# Shaping a minibinder against a slime mold thioredoxin

A tryptophan lies in a surface loop of thioredoxin from Dictyosteliales, just ahead of the two active-site cysteines. Its broad ring belongs to the site faced by this 68-residue helical minibinder.

Target sequence: MTFSEPQNTTEYNQIFASADVAIVYLTATWCGPCRAIAPVFSRLANENPEIAFIKVDVDKCHDLPLASSVTGVPTFVAFRTKVEVDRKTGASPAAIEGLIKLLK

Starting binder: SLTLEEILDIAWIFERDGDEEAGDLAIRLLKEKLRAGELDARDKRKVRLAMSSDPRARREVYREIDSQ

Here is the predicted structure of the unmutated complex.
């Protein structure tokens, strides 16, 4: 579908509400591994347009339960029809690709 | 003095390059800031989130955070 970077929880909720299949990427500006994996996430979003790739900054969306409840960054969470089906923590391209395969 | 974000970048160099000296330095600097009372609750959460994959951080830095 698309790559998006909501700037607050309200924008996130609007984007997520319209997404049938999504990977939500929990990130932070102070996270070195997050900065390293971000281009990979964007590239995979371009290669897989049927999946909504949503980049969420844990500080900007601090009141979002998904963002406040993560135990590490980066964390990638796969959703099908609004239900979490899997998640991976760590800056691993293979982990993201695994989530994509799961959602296809 | 280094900011928390700069210290976390040093920790990332270890993970990226296998630079054990950078990892050791980052851990020491984090512990120094914690002991000096320089990190608030939000900073401590950043440390936990950033260092979650590092077993040494869990043993040393998380224990220091939890003791406060």
């Amino acid at each position: 579908m698309t790559f998006s970077e909501p700037q607050n929880t309200t924008e996130y909720n609007q984007i997520f509400a319209s997404a049938d299949v999504a990977i939500v990427y929990l990130t932070a500006t102070w996270c070195g591994p997050c900065r390293a994996i971000a281009p990979v996430f964007s590239r995979l979003a371009n290669e897989n347009p049927e999946i909504a790739f949503i980049k969420v900054d844990v500080d900007k969306c601090h009141d979002l339960p998904l963002a406040s409840s993560v135990t590490g960054v980066p964390t990638f969470v796969a959703f099908r029809t609004k239900v979490e089906v899997d998640r991976k923590t760590g800056a691993s391209p293979a982990a993201i690709e695994g989530l994509i395969k799961l959602l296809k | 003095s280094l900011t928390l974000e700069e210290i976390l970048d040093i920790a990332w160099i270890f993970e990226r390059d296998g630079d054990e000296e950078a990892g050791d330095l980052a851990i020491r600097l984090l512990k120094e800031k914690l002991r000096a009372g320089e990190l608030d609750a939000r900073d401590k959460r950043k440390v936990r989130l950033a260092m979650s994959s590092d077993p040494r951080a869990r043993r040393e830095v998380y224990r220091e955070i939890d003791s406060q």

All structures and outcomes here are computed from models of the complex, and none is measured.

At the start, the binder's Glu5, Lys46, Leu49 and Ala50 surround that tryptophan, Trp30. The binder's Trp12 rests on the target's Gly32 and Pro33, while its Asp9 and Arg42 form salt bridges with the target's Arg35 and Asp59, respectively. Its Arg45 and Leu49 make hydrogen bonds to the target's backbone.

Each trial swaps one or more binder residues and is compared with the reference, the best design so far.

## Trial 1: E21A

What happens when a glutamate in helix 2 is trimmed to alanine?

Result: Predicted binding is essentially unchanged, and the starting design remains the reference. Neither side chain makes lasting contact with the target, so this charge appears to matter little at the interface.

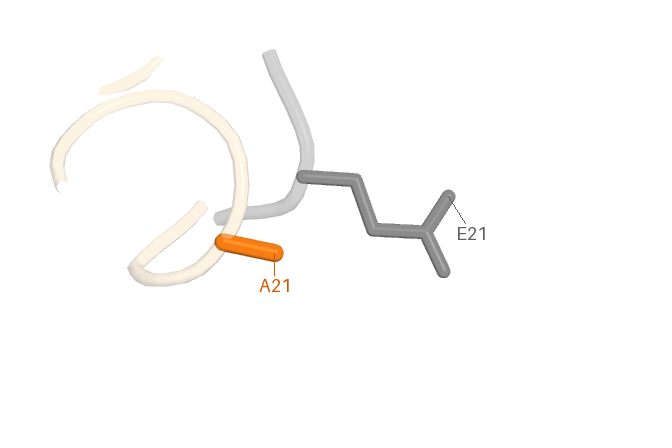
E21A, with no target residue near enough to draw; close-ups show old side chains in gray, new ones in orange and target residues in blue. Each close-up shows one of several predicted models, with close polar atoms joined by dashes; only those that persist from model to model count as bonds in the text.

## Trial 2: S52Y

How does a tyrosine fare in place of a small loop serine?

Result: Predicted binding is improved, making this the new reference. Serine only grazes the target's Thr71, Gly72 and Val73, whereas tyrosine lies against Gly72 and reaches Thr89. Glycine has no side chain, so it probably leaves an open patch of backbone that suits a flat ring.

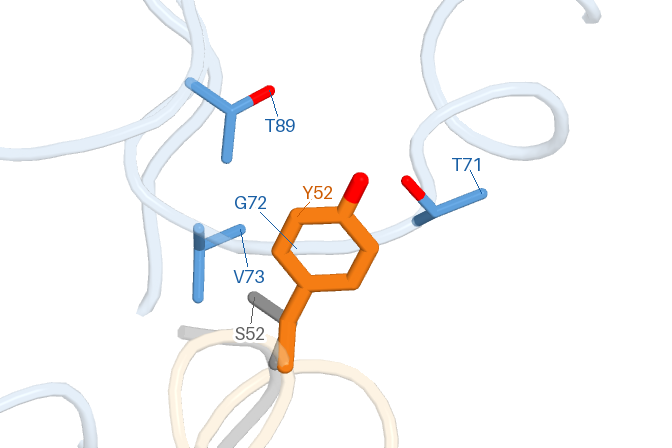
S52Y with the target's Thr71, Gly72, Val73 and Thr89.

## Trial 3: I10L

Does it matter if an isoleucine in helix 1 becomes its isomer, leucine?

Result: The swap reduces predicted binding and is dropped. Neither residue engages the target, so contacts do not explain the loss. The different branching may disturb the binder's own packing.

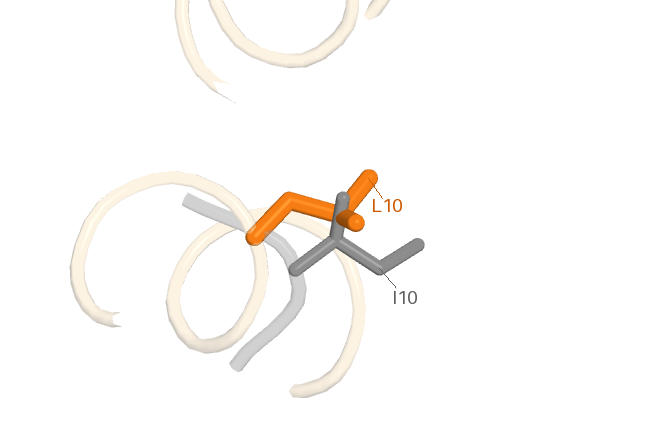
I10L, with no target residue close enough to show.

## Trial 4: L49M, A50F and Y52W

What follows when two helix 3 residues and the nearby loop tyrosine become longer or bulkier?

Result: Predicted binding is sharply reduced, and the model cannot place the binder reliably. In the reference, which stays, Leu49 nestles among the target's Trp30, Val70, Thr71 and Gly72, and its backbone hydrogen-bonds to that of Val73. The binder's Ala50 also meets Trp30, and Tyr52 covers Gly72 and Thr89. Crowding is a plausible cause, though no single swap can be blamed.

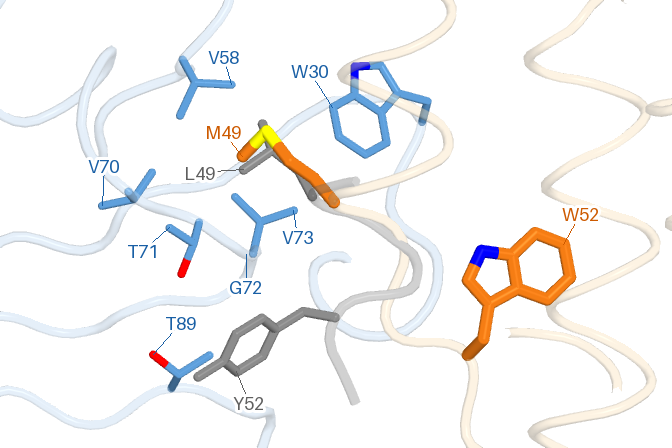
L49M and Y52W near the target's Trp30, Gly72, Val73 and Thr89.

## Trial 5: L8E, R42E and L49N

What if two leucines turn polar and an arginine in helix 3 reverses its charge?

Result: A large reduction in predicted binding rules out the set, with no dependable complex to inspect. Beforehand, Leu8 brushes the target's Trp30, Arg42 no longer holds its starting salt bridge, and Leu49 fills the space beside Trp30. Asparagine would be costly to bury in that greasy spot, but either new glutamate could also contribute.

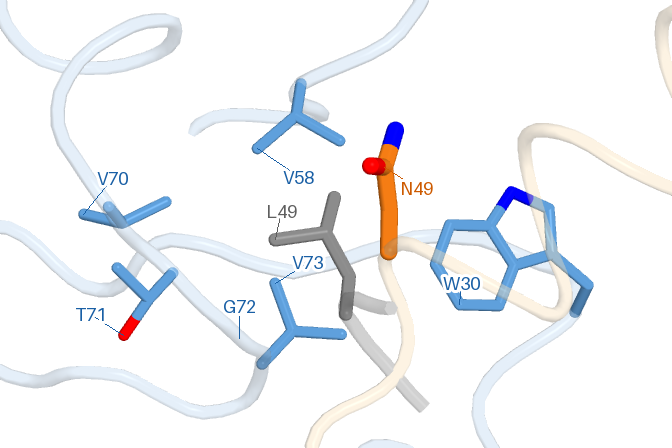
L49N among the target's Trp30, Val58, Val70 and Val73.

## Trial 6: Y52Q

How does a flexible, polar glutamine compare with the loop tyrosine?

Result: With glutamine, predicted binding is reduced, so Tyr52 stays. The new side chain leans on the target's Thr71 and gives up Gly72 and Thr89. The binder's Arg45 gains packing and a hydrogen bond at the target's Ser68, apparently too little to make up for the ring.

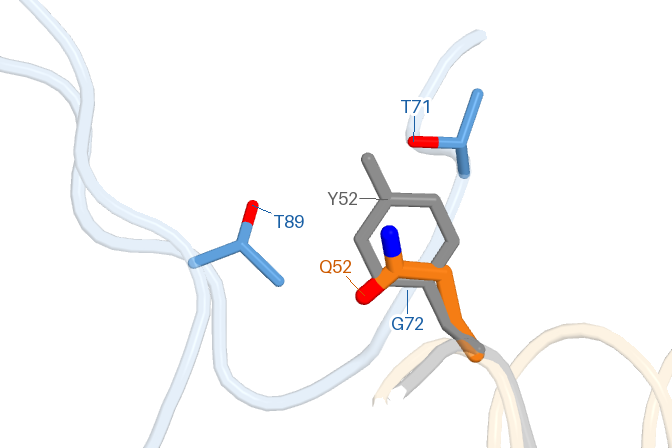
Y52Q beside the target's Thr71, Gly72 and Thr89.

## Trial 7: W12L

What does exchanging the tryptophan in helix 1 for a smaller hydrophobic residue do?

Result: Predicted binding is greatly reduced, the binder's position becomes uncertain, and the swap is discarded. In the reference, Trp12 spreads over the target's Gly32, Pro33 and Ala36. Aromatic rings stack well against proline, and leucine probably cannot cover so wide and shallow a surface.

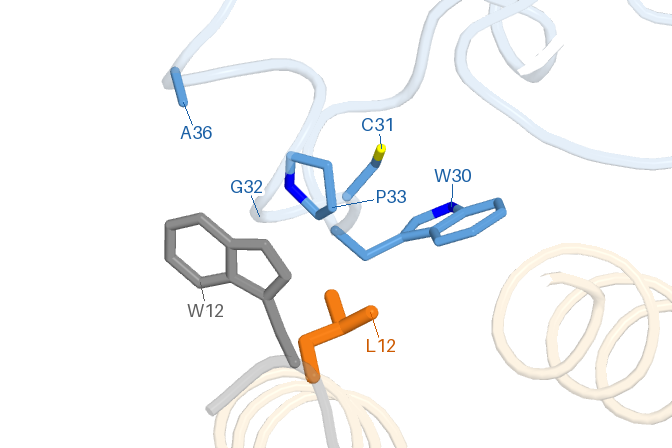
W12L facing the target's Gly32, Pro33 and Ala36.

## Trial 8: K46R and R48K

Does trading lysine and arginine between two helix 3 positions make a difference?

Result: The pair improves predicted binding and joins the reference. Like the lysine before it, Arg46 lies against the target's Trp30, but it adds a salt bridge to Asp59. Position 48 only skims the target's Thr71 either way. The new bridge is the likelier explanation, although the swaps are not tested separately.

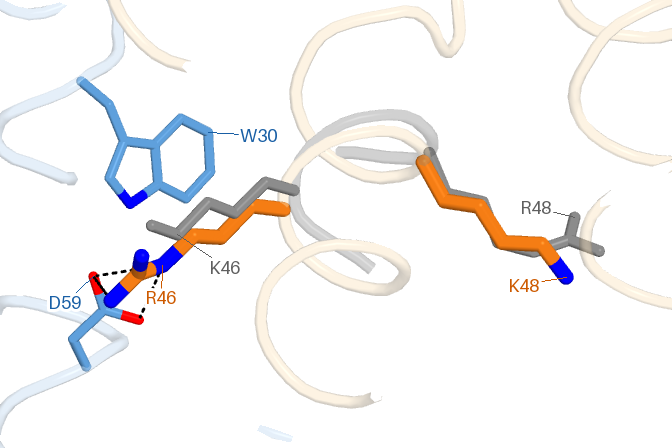
K46R and R48K, shown with the target's Trp30 and Asp59.

## Trial 9: R46Y

How does an aromatic ring serve at position 46?

Result: Predicted binding is heavily reduced, and no trustworthy arrangement emerges, so Arg46 is kept. Arginine both flanks the target's Trp30 and pairs with Asp59. Tyrosine has no charge to offer, and its rigid ring may fit poorly where the flexible chains of lysine and arginine are accommodated.

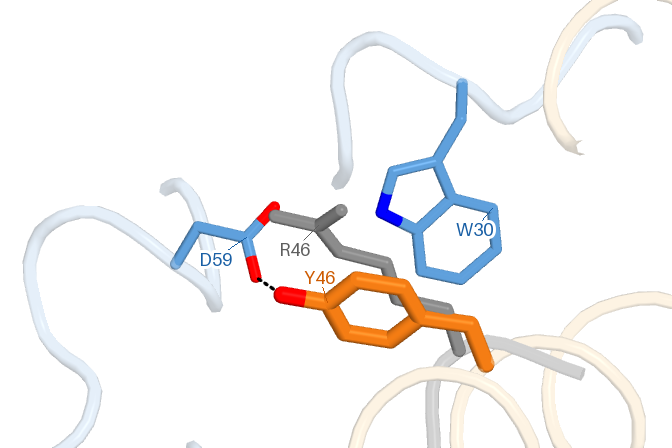
R46Y next to the target's Trp30 and Asp59.

## Trial 10: E5Q and R42K

What comes of neutralizing a helix 1 glutamate while changing Arg42 to lysine?

Result: Together they reduce predicted binding, and neither is kept. Gln5 preserves the glutamate's contact with the target's Trp30 and adds a hydrogen bond to its backbone. The binder's Tyr52 also gains contact with the target's Thr71, while position 42 stays disengaged. These contacts leave the loss unexplained, a reminder that an extra hydrogen bond guarantees nothing.

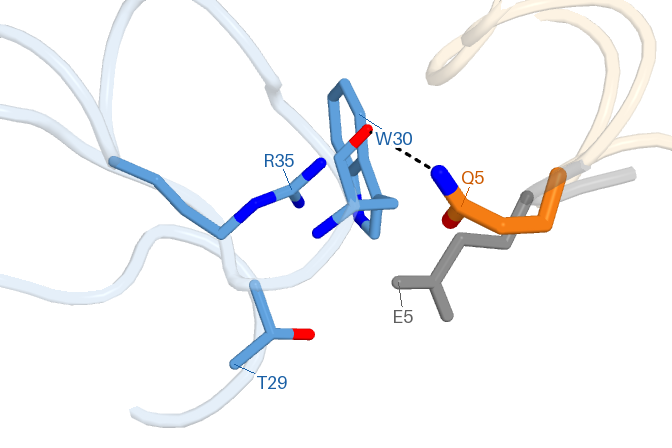
E5Q near the target's Thr29, Trp30 and Arg35.

## Trial 11: D9E

What is the effect of lengthening an acidic side chain in helix 1 by one carbon?

Result: Improved predicted binding brings Glu9 into the reference. Both acids form a salt bridge with the target's Arg35, and after the swap the binder's Arg45 also settles against the target's Ser68. Glutamate may reach its partner more comfortably, and it generally favors a helix more than aspartate does.

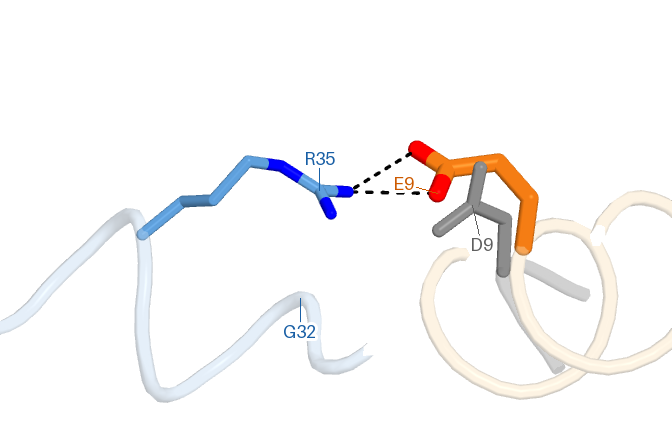
D9E with the target's Gly32 and Arg35.

## Trial 12: A41E

What if an alanine in helix 3 takes on a negative charge?

Result: Predicted binding stays about the same, and the reference keeps its alanine. Neither residue has a stable partner on the target, which is consistent with a tolerant position.

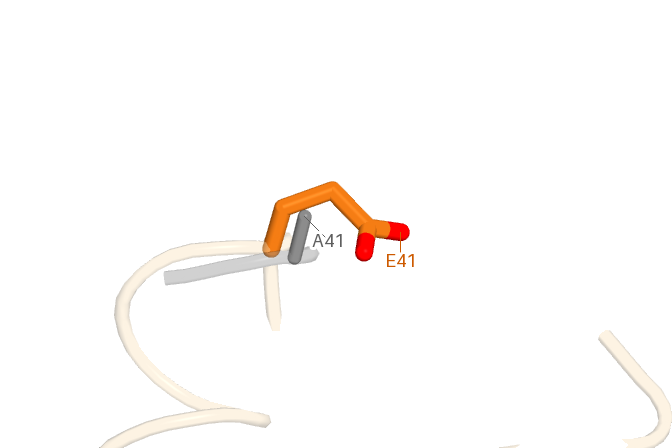
A41E, with no target residue in drawing range.

## Trial 13: L8F, I13R and A41E

How does that same glutamate fare alongside a new phenylalanine and arginine in helix 1?

Result: This time predicted binding is improved, and all three swaps are carried forward. Phe8 takes over the leucine's contact with the target's Trp30, while positions 13 and 41 remain clear of the target. Since A41E alone changes little, the helix 1 swaps are the likelier source. Ring-to-ring packing is an appealing explanation, but L8F cannot be separated from I13R.

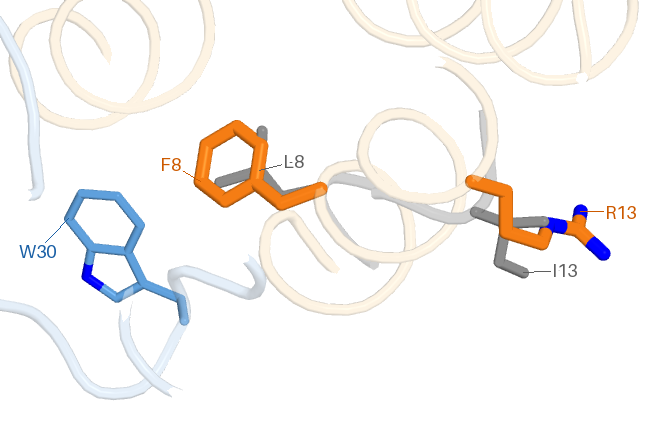
L8F and I13R, shown with the target's Trp30.

## Trial 14: F8R, R46M and L49I

What happens when position 8 gains a charge, position 46 loses one, and Leu49 becomes isoleucine?

Result: Predicted binding is severely reduced, leaving no credible docking, and the set is rejected. All three original residues touch the target's Trp30. Methionine cannot make the salt bridge to Asp59, and isoleucine, which branches nearer the backbone, may fit the leucine's niche badly. Any of the three swaps could be responsible.

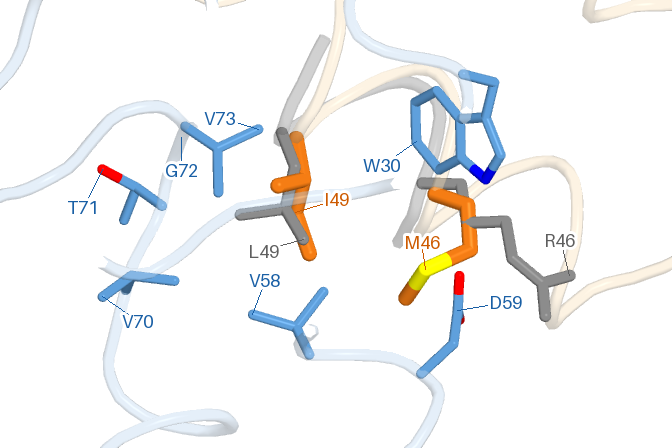
L49I and R46M near the target's Trp30, Asp59, Val70 and Val73.

## Trial 15: E5D and Y62F

Does shortening Glu5 while removing a hydroxyl in helix 4 shift the balance?

Result: There is no appreciable change in predicted binding, so the reference stands. Asp5 only brushes the target's Trp30, where glutamate makes fuller contact, and the binder's Trp12 picks up the target's Ala36. Position 62 stays out of the interface with either ring.

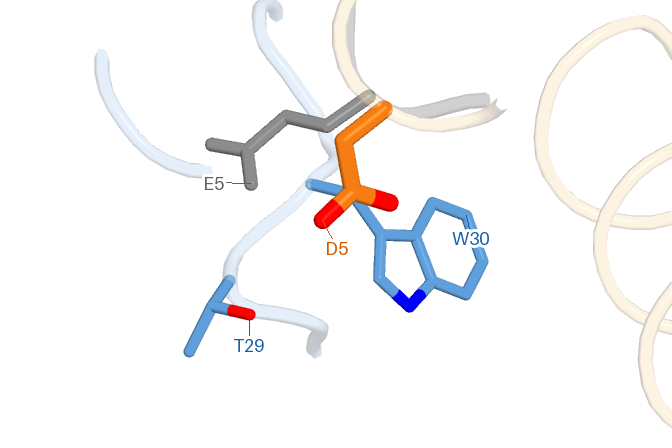
E5D beside the target's Thr29 and Trp30.

## Trial 16: E5D

What does the shorter acid do by itself?

Result: Predicted binding is again effectively unchanged, and Glu5 is retained. Contact with the target's Trp30 thins, while the binder's Trp12 meets the target's Ala36 and Tyr52 hydrogen-bonds to the backbone of its Gly90. Either these shifts offset one another or close packing at position 5 counts for little.

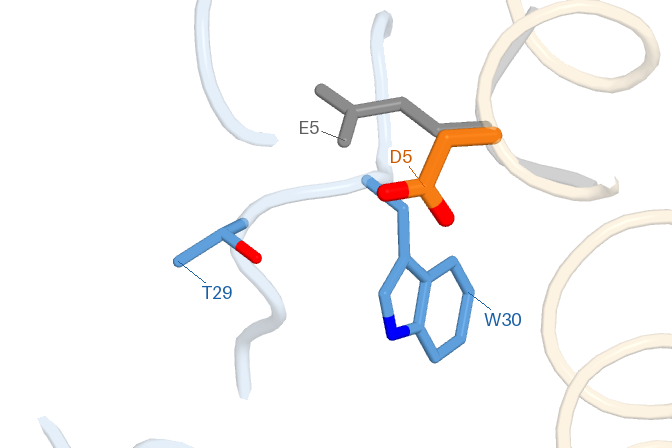
E5D alone, with the target's Thr29 and Trp30.

## Trial 17: R42H

How does histidine compare with arginine at position 42?

Result: Histidine reduces predicted binding and is set aside. In the reference, Arg42 lightly touches the target's Asp59 and His62, whereas histidine grazes only Asp59. Added contacts from the binder's Trp12 and Tyr52, to Ala36 and Thr71 respectively, do not compensate. Arginine's reach and charge may help near Asp59, but such faint contacts are thin evidence.

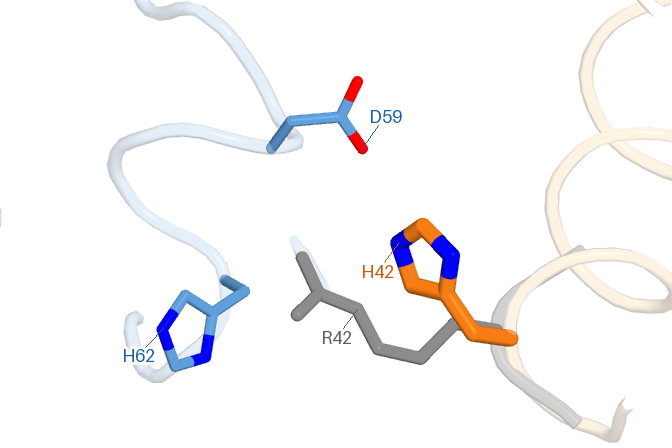
R42H near the target's Asp59 and His62.

## Trial 18: R42K

And what about lysine, which keeps the positive charge, as the only swap?

Result: Predicted binding is reduced here too, so Arg42 remains. Lysine loses the light contacts with the target's Asp59 and His62, although the binder's Tyr52 gains Thr71. Charge alone seems insufficient, and arginine's longer reach or broad, flat tip may matter. This swap could also account for the loss in trial 10, leaving the effect of E5Q unresolved.

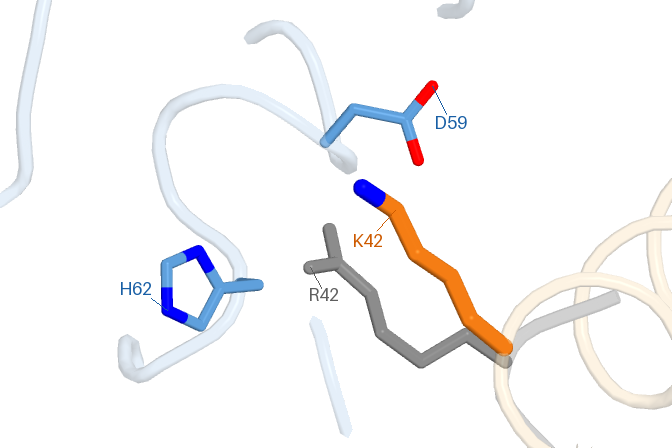
R42K with the target's Asp59 and His62.

## The best design

The best design is the reference set in trial 13, carrying L8F, D9E, I13R, A41E, K46R, R48K and S52Y. Its interface is modelled with confidence, and its predicted binding is greatly improved over the start.

Final binder: SLTLEEIFEIAWRFERDGDEEAGDLAIRLLKEKLRAGELDERDKRRVKLAMYSDPRARREVYREIDSQ

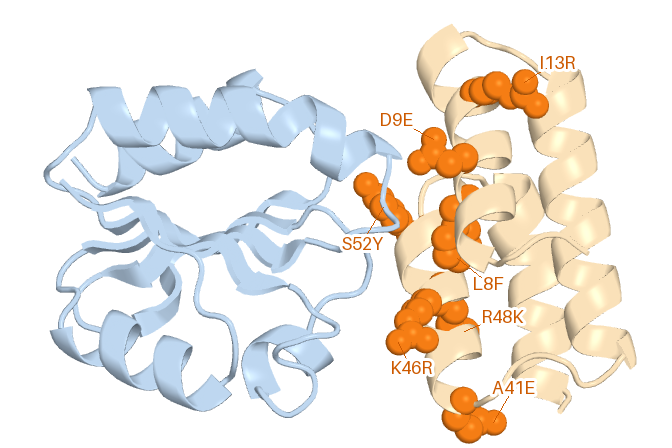
The final complex, with the target in pale blue, the binder in pale orange and side chains that differ from the start as orange spheres.

## What this target wants from a binder

The predictions favor enclosing the target's Trp30 with the binder's Phe8, Arg46, Leu49 and Ala50, with either acid at position 5 on the rim. Leu49 also pairs its backbone with the target's Val73. Every set that replaces this leucine greatly reduces predicted binding, though each includes other swaps.

On either side, the models favor flat rings: Trp12 over the target's Gly32 and Pro33, and Tyr52 over its Gly72 and Thr89. Among charged residues, they favor Glu9 opposite the target's Arg35, Arg46 opposite its Asp59, and arginine at position 42 nearby. The binder's Arg45 supplies hydrogen bonds to the backbone of the target's Ala67, Ser68 and Val70.

The predictions argue against leucine at position 12, glutamine at 52, tyrosine at 46, and histidine or lysine at 42, and against making the cluster around Trp30 much bulkier or more polar. Away from the interface, positions 21 and 41 tolerate alanine or glutamate, but position 10 is predicted to prefer its isoleucine even to so close a relative as leucine.